# Fitting a minibinder to a helix of a MarR regulator

How does a small protein grip a surface where hydrophobic side chains sit among polar and charged ones? It has to cover the greasy patches while leaving the polar groups either a partner or access to water. That is the problem posed by a helix and a nearby loop on our target, a MarR family transcriptional regulator from Pseudomonadota.

Here is the target: MDDTDALRVSICTNSALRRATRRVGQLYDDALEPVGLRATQYSILSQIDRAGGAPLVGRMAELLVMDLSALGHTLRALQKEGLVEVTPDEHDRRSRRVRLTAAGRARFEQAQVLWSGAHQRFEAAFGAEHAGQLRAVLDVIASPGFAQRFRDGT

And here is our 64-residue starting binder: DIVERAERLLRRALEEGDDEAWREFYRIFMKAYKEGDKELTRKLTEAAVKYLKEKKRRKKEAAQ

In silico complex, binder last:
Amino acid sequence: MDDTDALRVSICTNSALRRATRRVGQLYDDALEPVGLRATQYSILSQIDRAGGAPLVGRMAELLVMDLSALGHTLRALQKEGLVEVTPDEHDRRSRRVRLTAAGRARFEQAQVLWSGAHQRFEAAFGAEHAGQLRAVLDVIASPGFAQRFRDGT
Amino acid sequence: DIVERAERLLRRALEEGDDEAWREFYRIFMKAYKEGDKELTRKLTEAAVKYLKEKKRRKKEAAQ
Repeated sequence: MDDTDALRVSICTNSALRRATRRVGQLYDDALEPVGLRATQYSILSQIDRAGGAPLVGRMAELLVMDLSALGHTLRALQKEGLVEVTPDEHDRRSRRVRLTAAGRARFEQAQVLWSGAHQRFEAAFGAEHAGQLRAVLDVIASPGFAQRFRDGT
Repeated sequence: DIVERAERLLRRALEEGDDEAWREFYRIFMKAYKEGDKELTRKLTEAAVKYLKEKKRRKKEAAQ
């Protein structure tokens, strides 16, 4: 069996993405350690900040491509730390909204500084243009449209 | 010098618990970052890392 066959096994898209996710996740976790946040927690706080106000938790799960139950578990941990507040939606009590507390905003701002350093190191190591192209490709893969095309490709 | 001013703000935030000094540092940082000033952003990041590590260390000691 030659090297070409070994390379074909190694090109499983799911495996490649998971390997890259584990490596990048550890690097970002290390960068965020001084503020006691993991990369996943930062992403959630960042999405709340980006949405503004108090976004719907269900909408956040869609945007983050997270299982709703998994997002809920993470939000409960952040709420226990006093960083977010999850409340019923005023117009549909079956829906939940999440907002940053004052402490959560302060922690997010500190984390954003550390994240910016990690972002710059990633781009220096990978190449800024390549990093942008990578994110664009990953956005396509994460889209609902891609999931539909994958399922439809019978 | 913007770096010296930022370092003074971080010292105030650390030594005096001055939350407004931290927020002013954050505004300086975000301006440099959004303007793409990579060298200034790097220097400000290094200063912030020192501050946050020391703040965490002091909080750990106070809890013991």

All structures and outcomes here are computed predictions, not experimental measurements.

At the outset, binder helix 2 lays Trp22, Tyr26, Phe29, Met30 and Tyr33 along the target helix between Glu109 and Ser116. Binder helix 3 meets that helix too, and reaches target Glu33, Pro34 and Val35. Every edit is made in the binder, and each mutant is compared with the template, our best design so far.

## 1. p.Leu52Phe

The p.Leu52Phe mutant is predicted to bind less tightly than the template. Leucine, on helix 3, rests against target Val35, Gln110 and Leu114. With phenylalanine the binder shifts, and the ring meets target Gln112, Val113 and Ser116 instead. In this setting, the extra bulk seems hard to accommodate. We keep leucine.

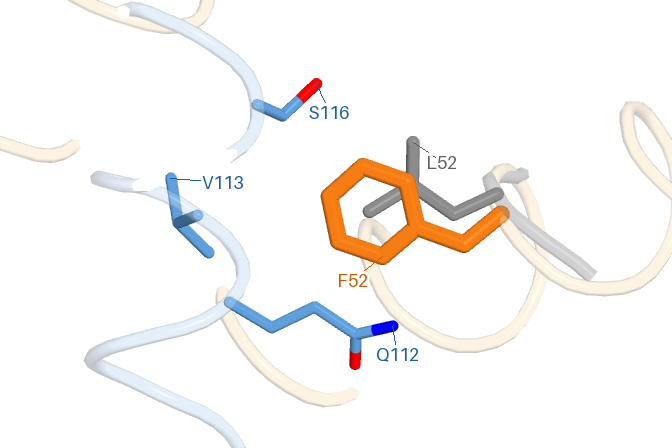
Here p.Leu52Phe is shown with the old binder laid onto the new pose, the old side chain gray, the new one orange, and target Gln112, Val113 and Ser116 blue. In every panel, a dashed line is a polar contact in that particular model; the text follows the consensus of the predictions, so the two can differ.

## 2. p.Val49Glu

With p.Val49Glu, we have a stronger predicted hit than the template. Valine, on helix 3, only grazes target Leu114. Glutamate lies against it and forms a salt bridge with target Arg121, so both reach and charge may help. Binder Thr45 also gains a hydrogen bond to target Ser116. This becomes the template.

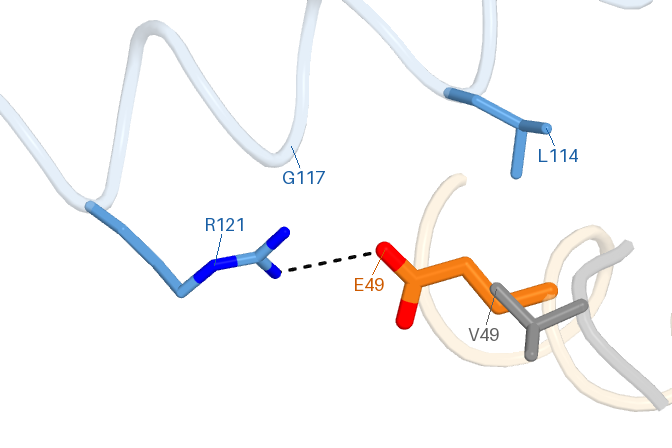
The p.Val49Glu edit beside target Leu114, Gly117 and Arg121.

## 3. p.Phe29Tyr

According to the structural model, p.Phe29Tyr decreases binding. The ring still covers target Val113 and Ser116, and its hydroxyl hydrogen-bonds to that serine. But binder Thr45 loses its own bond there, and binder Tyr33 leaves target Trp115. A new hydrogen bond need not be a net gain. Phenylalanine stays.

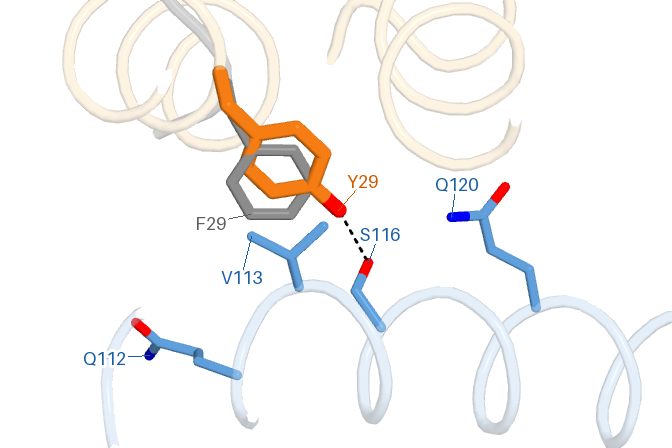
The p.Phe29Tyr edit facing target Gln112, Val113 and Ser116.

## 4. p.Tyr26Phe + p.Leu52Phe + p.Lys56Arg

With p.Tyr26Phe + p.Leu52Phe + p.Lys56Arg in place, the binder is expected to bind worse. Lacking a hydroxyl, binder Phe26 loses the hydrogen bond to target Gln112. Binder Phe52 picks up target Pro34, which the new arginine releases while still pairing with target Glu33. We cannot apportion the loss, and adopt none of these edits.

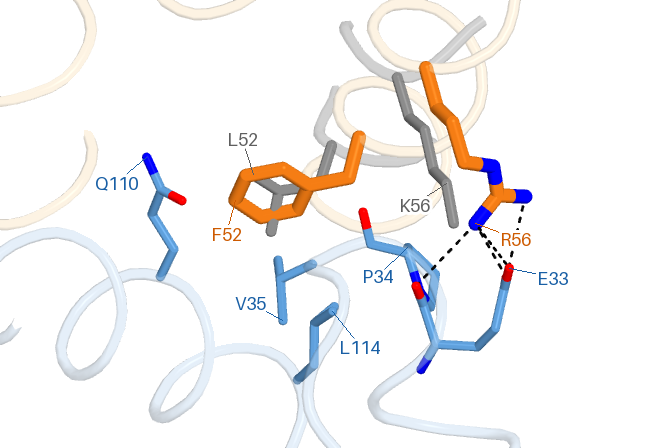
The p.Leu52Phe + p.Lys56Arg edits among target Glu33, Pro34, Val35 and Leu114.

## 5. p.Lys56Ala

In the p.Lys56Ala mutant, modelled binding is about as strong as in the template. Lysine gives target Glu33 a salt bridge and a hydrogen bond to its backbone; alanine retains only the contact with target Pro34. Perhaps competition from water makes that ion pair worth little. The template stands.

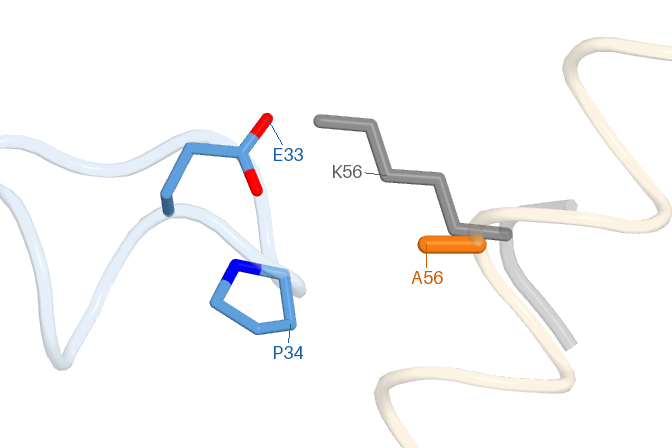
The p.Lys56Ala edit next to target Glu33 and Pro34.

## 6. p.Tyr26Arg

The model suggests that p.Tyr26Arg leaves affinity about where it was. Arginine preserves the hydrogen bond to target Gln112, trading contact with target Val113 for a bond to the backbone of target Glu109. Elsewhere, gains at target Gln120 may offset losses at target Trp115, Ser116 and Pro34. We retain tyrosine.

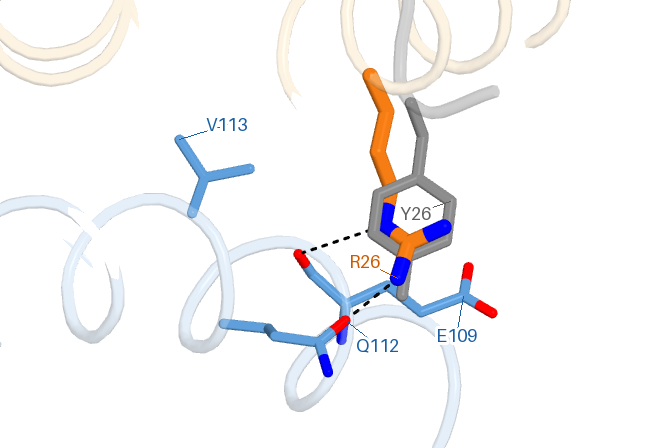
The p.Tyr26Arg edit alongside target Glu109, Gln112 and Val113.

## 7. p.Lys38Ser

The p.Lys38Ser mutant should, by prediction, bind about as well as the template. Lysine and serine alike merely brush target Gln120 from helix 3, so there seems little to lose by shortening this side chain. We leave lysine in place.

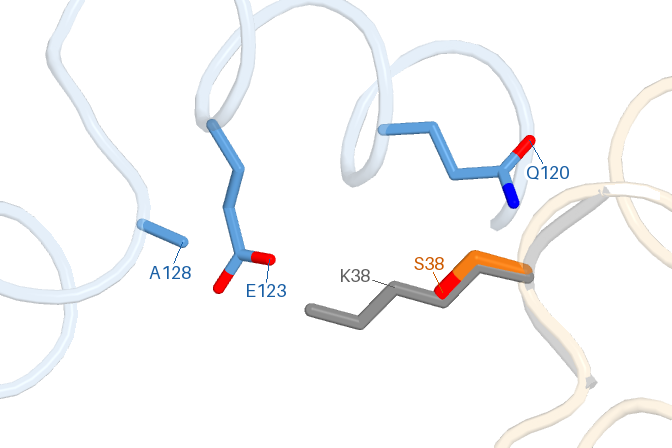
The p.Lys38Ser edit with target Gln120, Glu123 and Ala128.

## 8. p.Trp22Phe + p.Lys38Arg + p.Leu52Val

The binder with p.Trp22Phe + p.Lys38Arg + p.Leu52Val is a weaker predicted hit. Binder Phe22 exchanges target Val113 for Glu109, binder Val52 exchanges target Gln110 for Pro34, and binder Arg38 gains a salt bridge with target Glu123. Smaller hydrophobic groups may cost more than the bridge returns, though no edit is isolated. We keep the template.

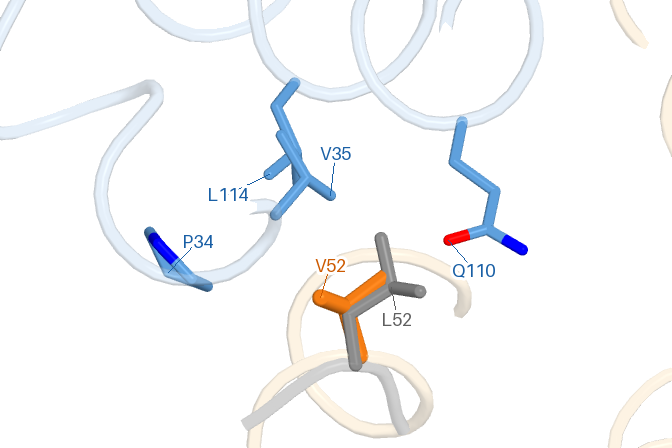
The p.Leu52Val edit among target Pro34, Val35, Gln110 and Leu114.

## 9. p.Phe29Trp

In the structural model, p.Phe29Trp increases binding. The broader indole keeps phenylalanine's hold on target Val113 and Ser116 and extends to Gln112. Binder Thr45 settles against target Val113, giving up its hydrogen bond to the serine. Wider coverage of the helix may explain the gain, and we carry tryptophan forward.

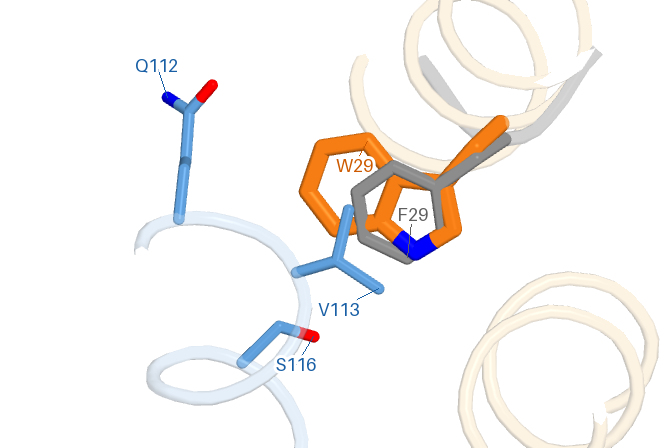
The p.Phe29Trp edit facing target Gln112, Val113 and Ser116.

## 10. p.Tyr33Gln + p.Glu49Asp + p.Leu52Ala

With p.Tyr33Gln + p.Glu49Asp + p.Leu52Ala, expected binding is far worse. Binder Gln33 loses tyrosine's light touch on the target. Binder Asp49 still pairs with target Arg121 but leaves Leu114, while binder Ala52 gives up target Val35 and Gln110 and gains Pro34. Together, the shorter side chains probably thin the packing. None is kept.

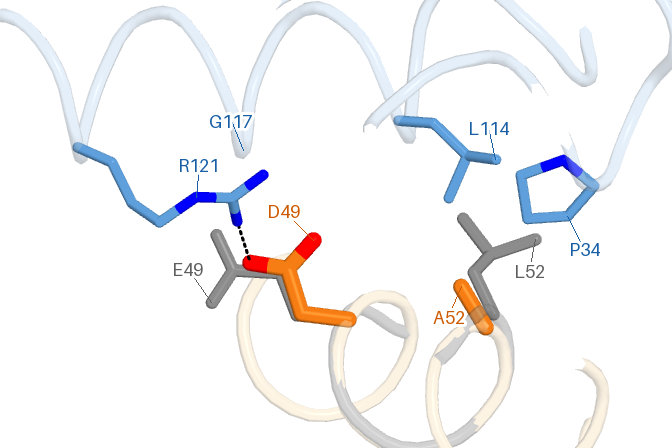
The p.Glu49Asp + p.Leu52Ala edits near target Pro34, Leu114 and Arg121, with the old binder laid onto the new pose.

## 11. p.Thr45Val

In the p.Thr45Val mutant, the computed grip is stronger than in the template. A methyl replaces the hydroxyl, and contact extends from target Val113 to Gly117, whose lack of a side chain plausibly invites close nonpolar packing. Binder Trp29 gains a hydrogen bond to target Ser116, although binder Glu49 lets go of target Leu114 and Arg121. This is our new template.

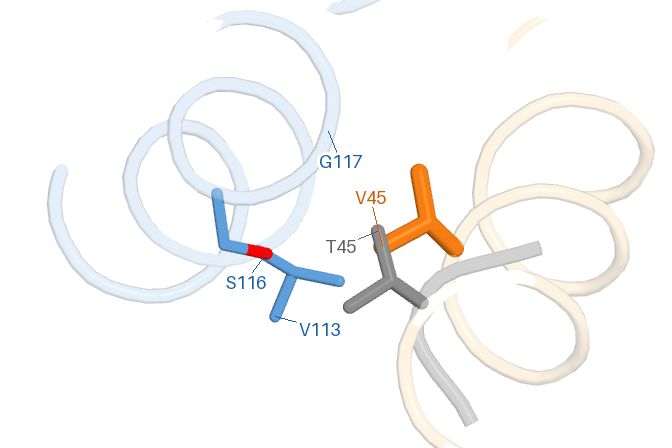
The p.Thr45Val edit beside target Val113, Ser116 and Gly117.

## 12. p.Trp29Phe

The model suggests that the reversal, p.Trp29Phe, lowers affinity. Phenylalanine still touches target Val113 and Ser116, but misses Gln112 and has no ring NH to donate to the serine. That agrees with our earlier comparison of these rings, and tryptophan stays.

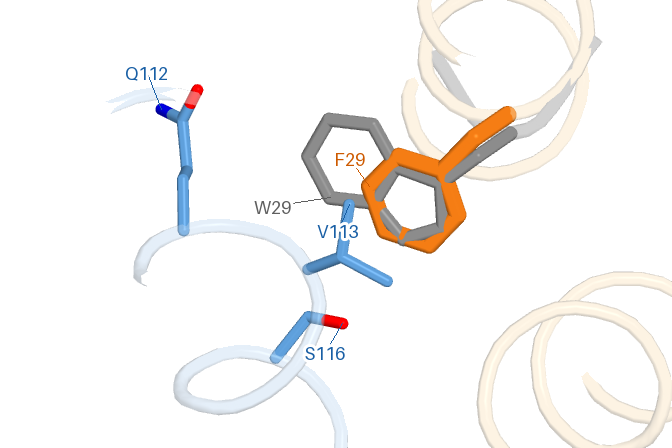
The p.Trp29Phe edit opposite target Gln112, Val113 and Ser116.

## 13. p.Trp29Ser

The p.Trp29Ser mutant is predicted to bind about as well as the template. Of tryptophan's partners, serine keeps only target Val113. However, binder Met30 now reaches target Gln112 and Val113, and binder Tyr33 hydrogen-bonds to target His119. Neighbours apparently compensate, so size alone cannot explain this position. The template is unchanged.

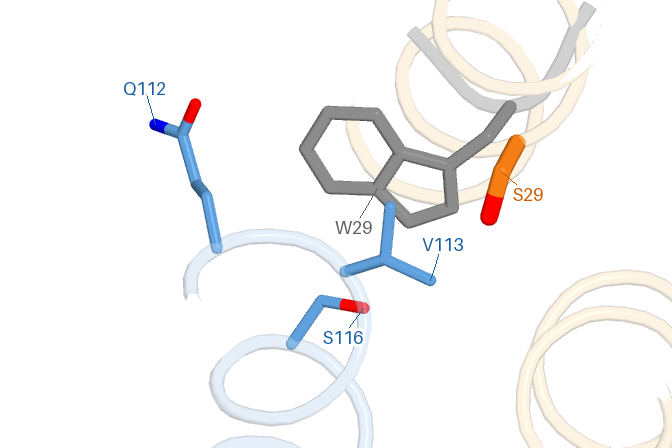
The p.Trp29Ser edit with target Gln112, Val113 and Ser116.

## 14. p.Trp29Lys

With p.Trp29Lys, we get a far weaker predicted hit. The binder cannot be placed reliably, so we have no new contacts to inspect. One possibility is that a charge is costly to bury where tryptophan covers target Val113. We set this mutant aside.

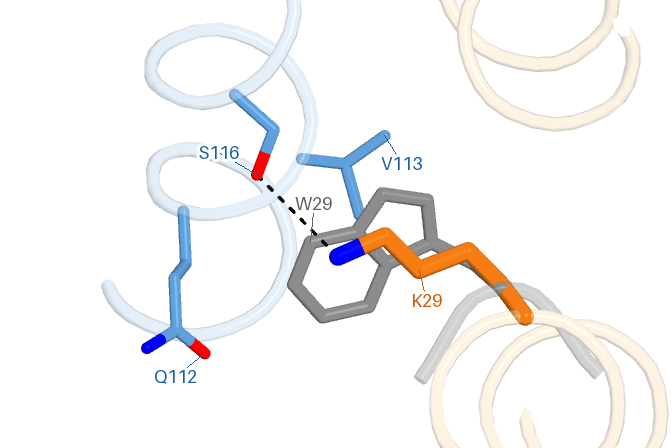
The p.Trp29Lys edit, drawn with target Gln112, Val113 and Ser116.

## 15. p.Lys56Asp

According to the model, p.Lys56Asp decreases binding. Lysine's pairing with target Glu33 gives way to negative charges sitting close together. Since alanine is tolerated here, repulsion is a likelier cause than the missing salt bridge. Lysine remains.

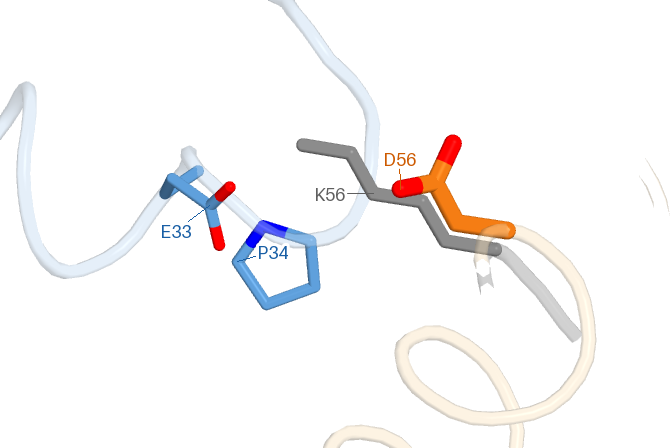
The p.Lys56Asp edit next to target Glu33 and Pro34.

## 16. p.Val45Gln

With p.Val45Gln in place, the binder is expected to bind worse. Glutamine touches target Val113 and Gly117 as valine does, but its longer, polar side chain may suit this close approach poorly. Binder Tyr33 also slips off target Ser116, and binder Thr41 off target Gln120. We keep valine.

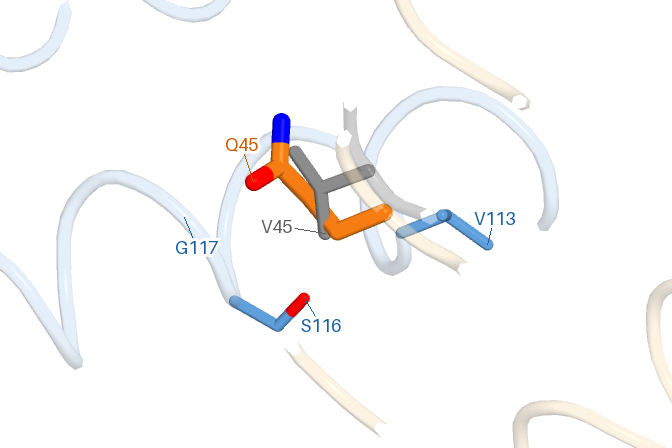
The p.Val45Gln edit beside target Val113, Ser116 and Gly117.

## 17. p.Leu14Ile + p.Leu52Phe + p.Lys55Glu

In the p.Leu14Ile + p.Leu52Phe + p.Lys55Glu mutant, modelled binding is stronger than in the template. Binder Phe52 retains target Val35, Gln110 and Leu114 and adds Pro34. Binder Ile14, on helix 1, now skims target Gln110, while binder Glu55 loses lysine's faint contact there. Binder Trp22 gains a hydrogen bond to target Glu109.

Recall that this phenylalanine appears in earlier losing mutants. Its surroundings may matter, but we cannot credit any single edit. All three enter the template.

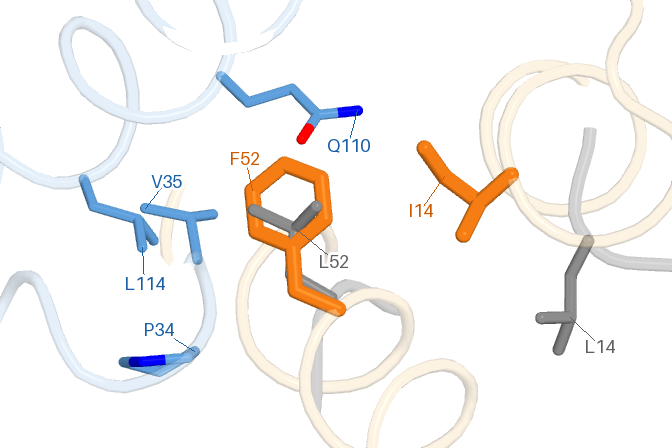
The p.Leu14Ile + p.Leu52Phe edits with target Pro34, Val35, Gln110 and Leu114.

## 18. p.Arg23Pro

The model suggests that p.Arg23Pro leaves affinity lower than before. Arginine forms a salt bridge with target Glu109, whereas proline finds no lasting partner. Lacking a backbone NH, proline may also disturb binder helix 2, and we cannot separate these effects. Arginine stays.

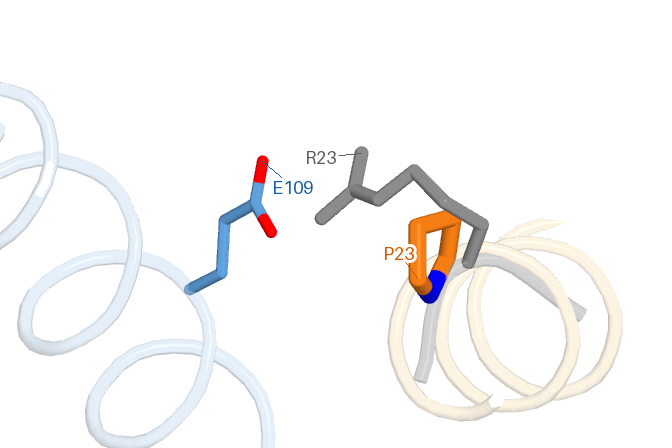
The p.Arg23Pro edit near target Glu109.

## What this target asks of a binder

The best design overall is mutant 17: DIVERAERLLRRAIEEGDDEAWREFYRIWMKAYKEGDKELTRKLVEAAEKYFKEEKRRKKEAAQ

It carries p.Leu14Ile + p.Phe29Trp + p.Thr45Val + p.Val49Glu + p.Leu52Phe + p.Lys55Glu. Its interface is confidently modelled, and its predicted binding is far better than that of the starting binder.

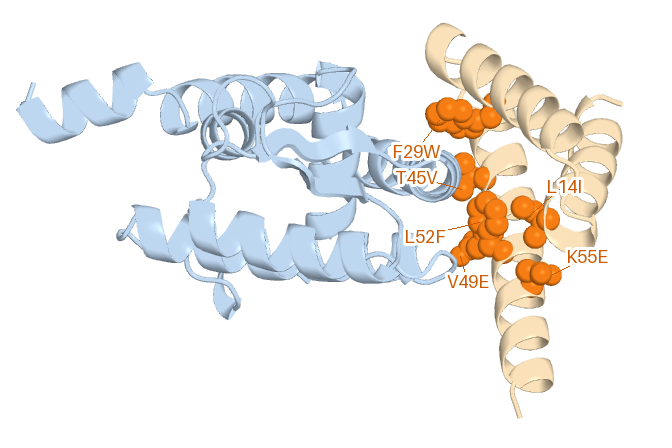
The whole final complex, with the target pale blue, the binder pale orange, and side chains that differ from the start as orange spheres.

So what do the predictions favor? At the centre, they favor covering target Val113, Ser116 and Gly117 with a compact, nonpolar valine at binder position 45 and tryptophan at 29, where serine is also tolerated. Binder Trp22, Phe25, Tyr26 and Tyr33 extend the aromatic face along the target helix. Between target Val35 and Leu114, binder position 52 appears to want a sizeable hydrophobic group, leucine or phenylalanine depending on context.

Around the edges, the predictions favor binder Arg23 facing target Glu109, and glutamate over valine at binder position 49, although that glutamate's salt bridge does not persist. Binder position 56 accepts lysine or alanine beside target Glu33. They steer us away from an acid there, from lysine or tyrosine at 29, from polar side chains at 45, from proline at 23, and from shrinking several of the binder's packing residues at once.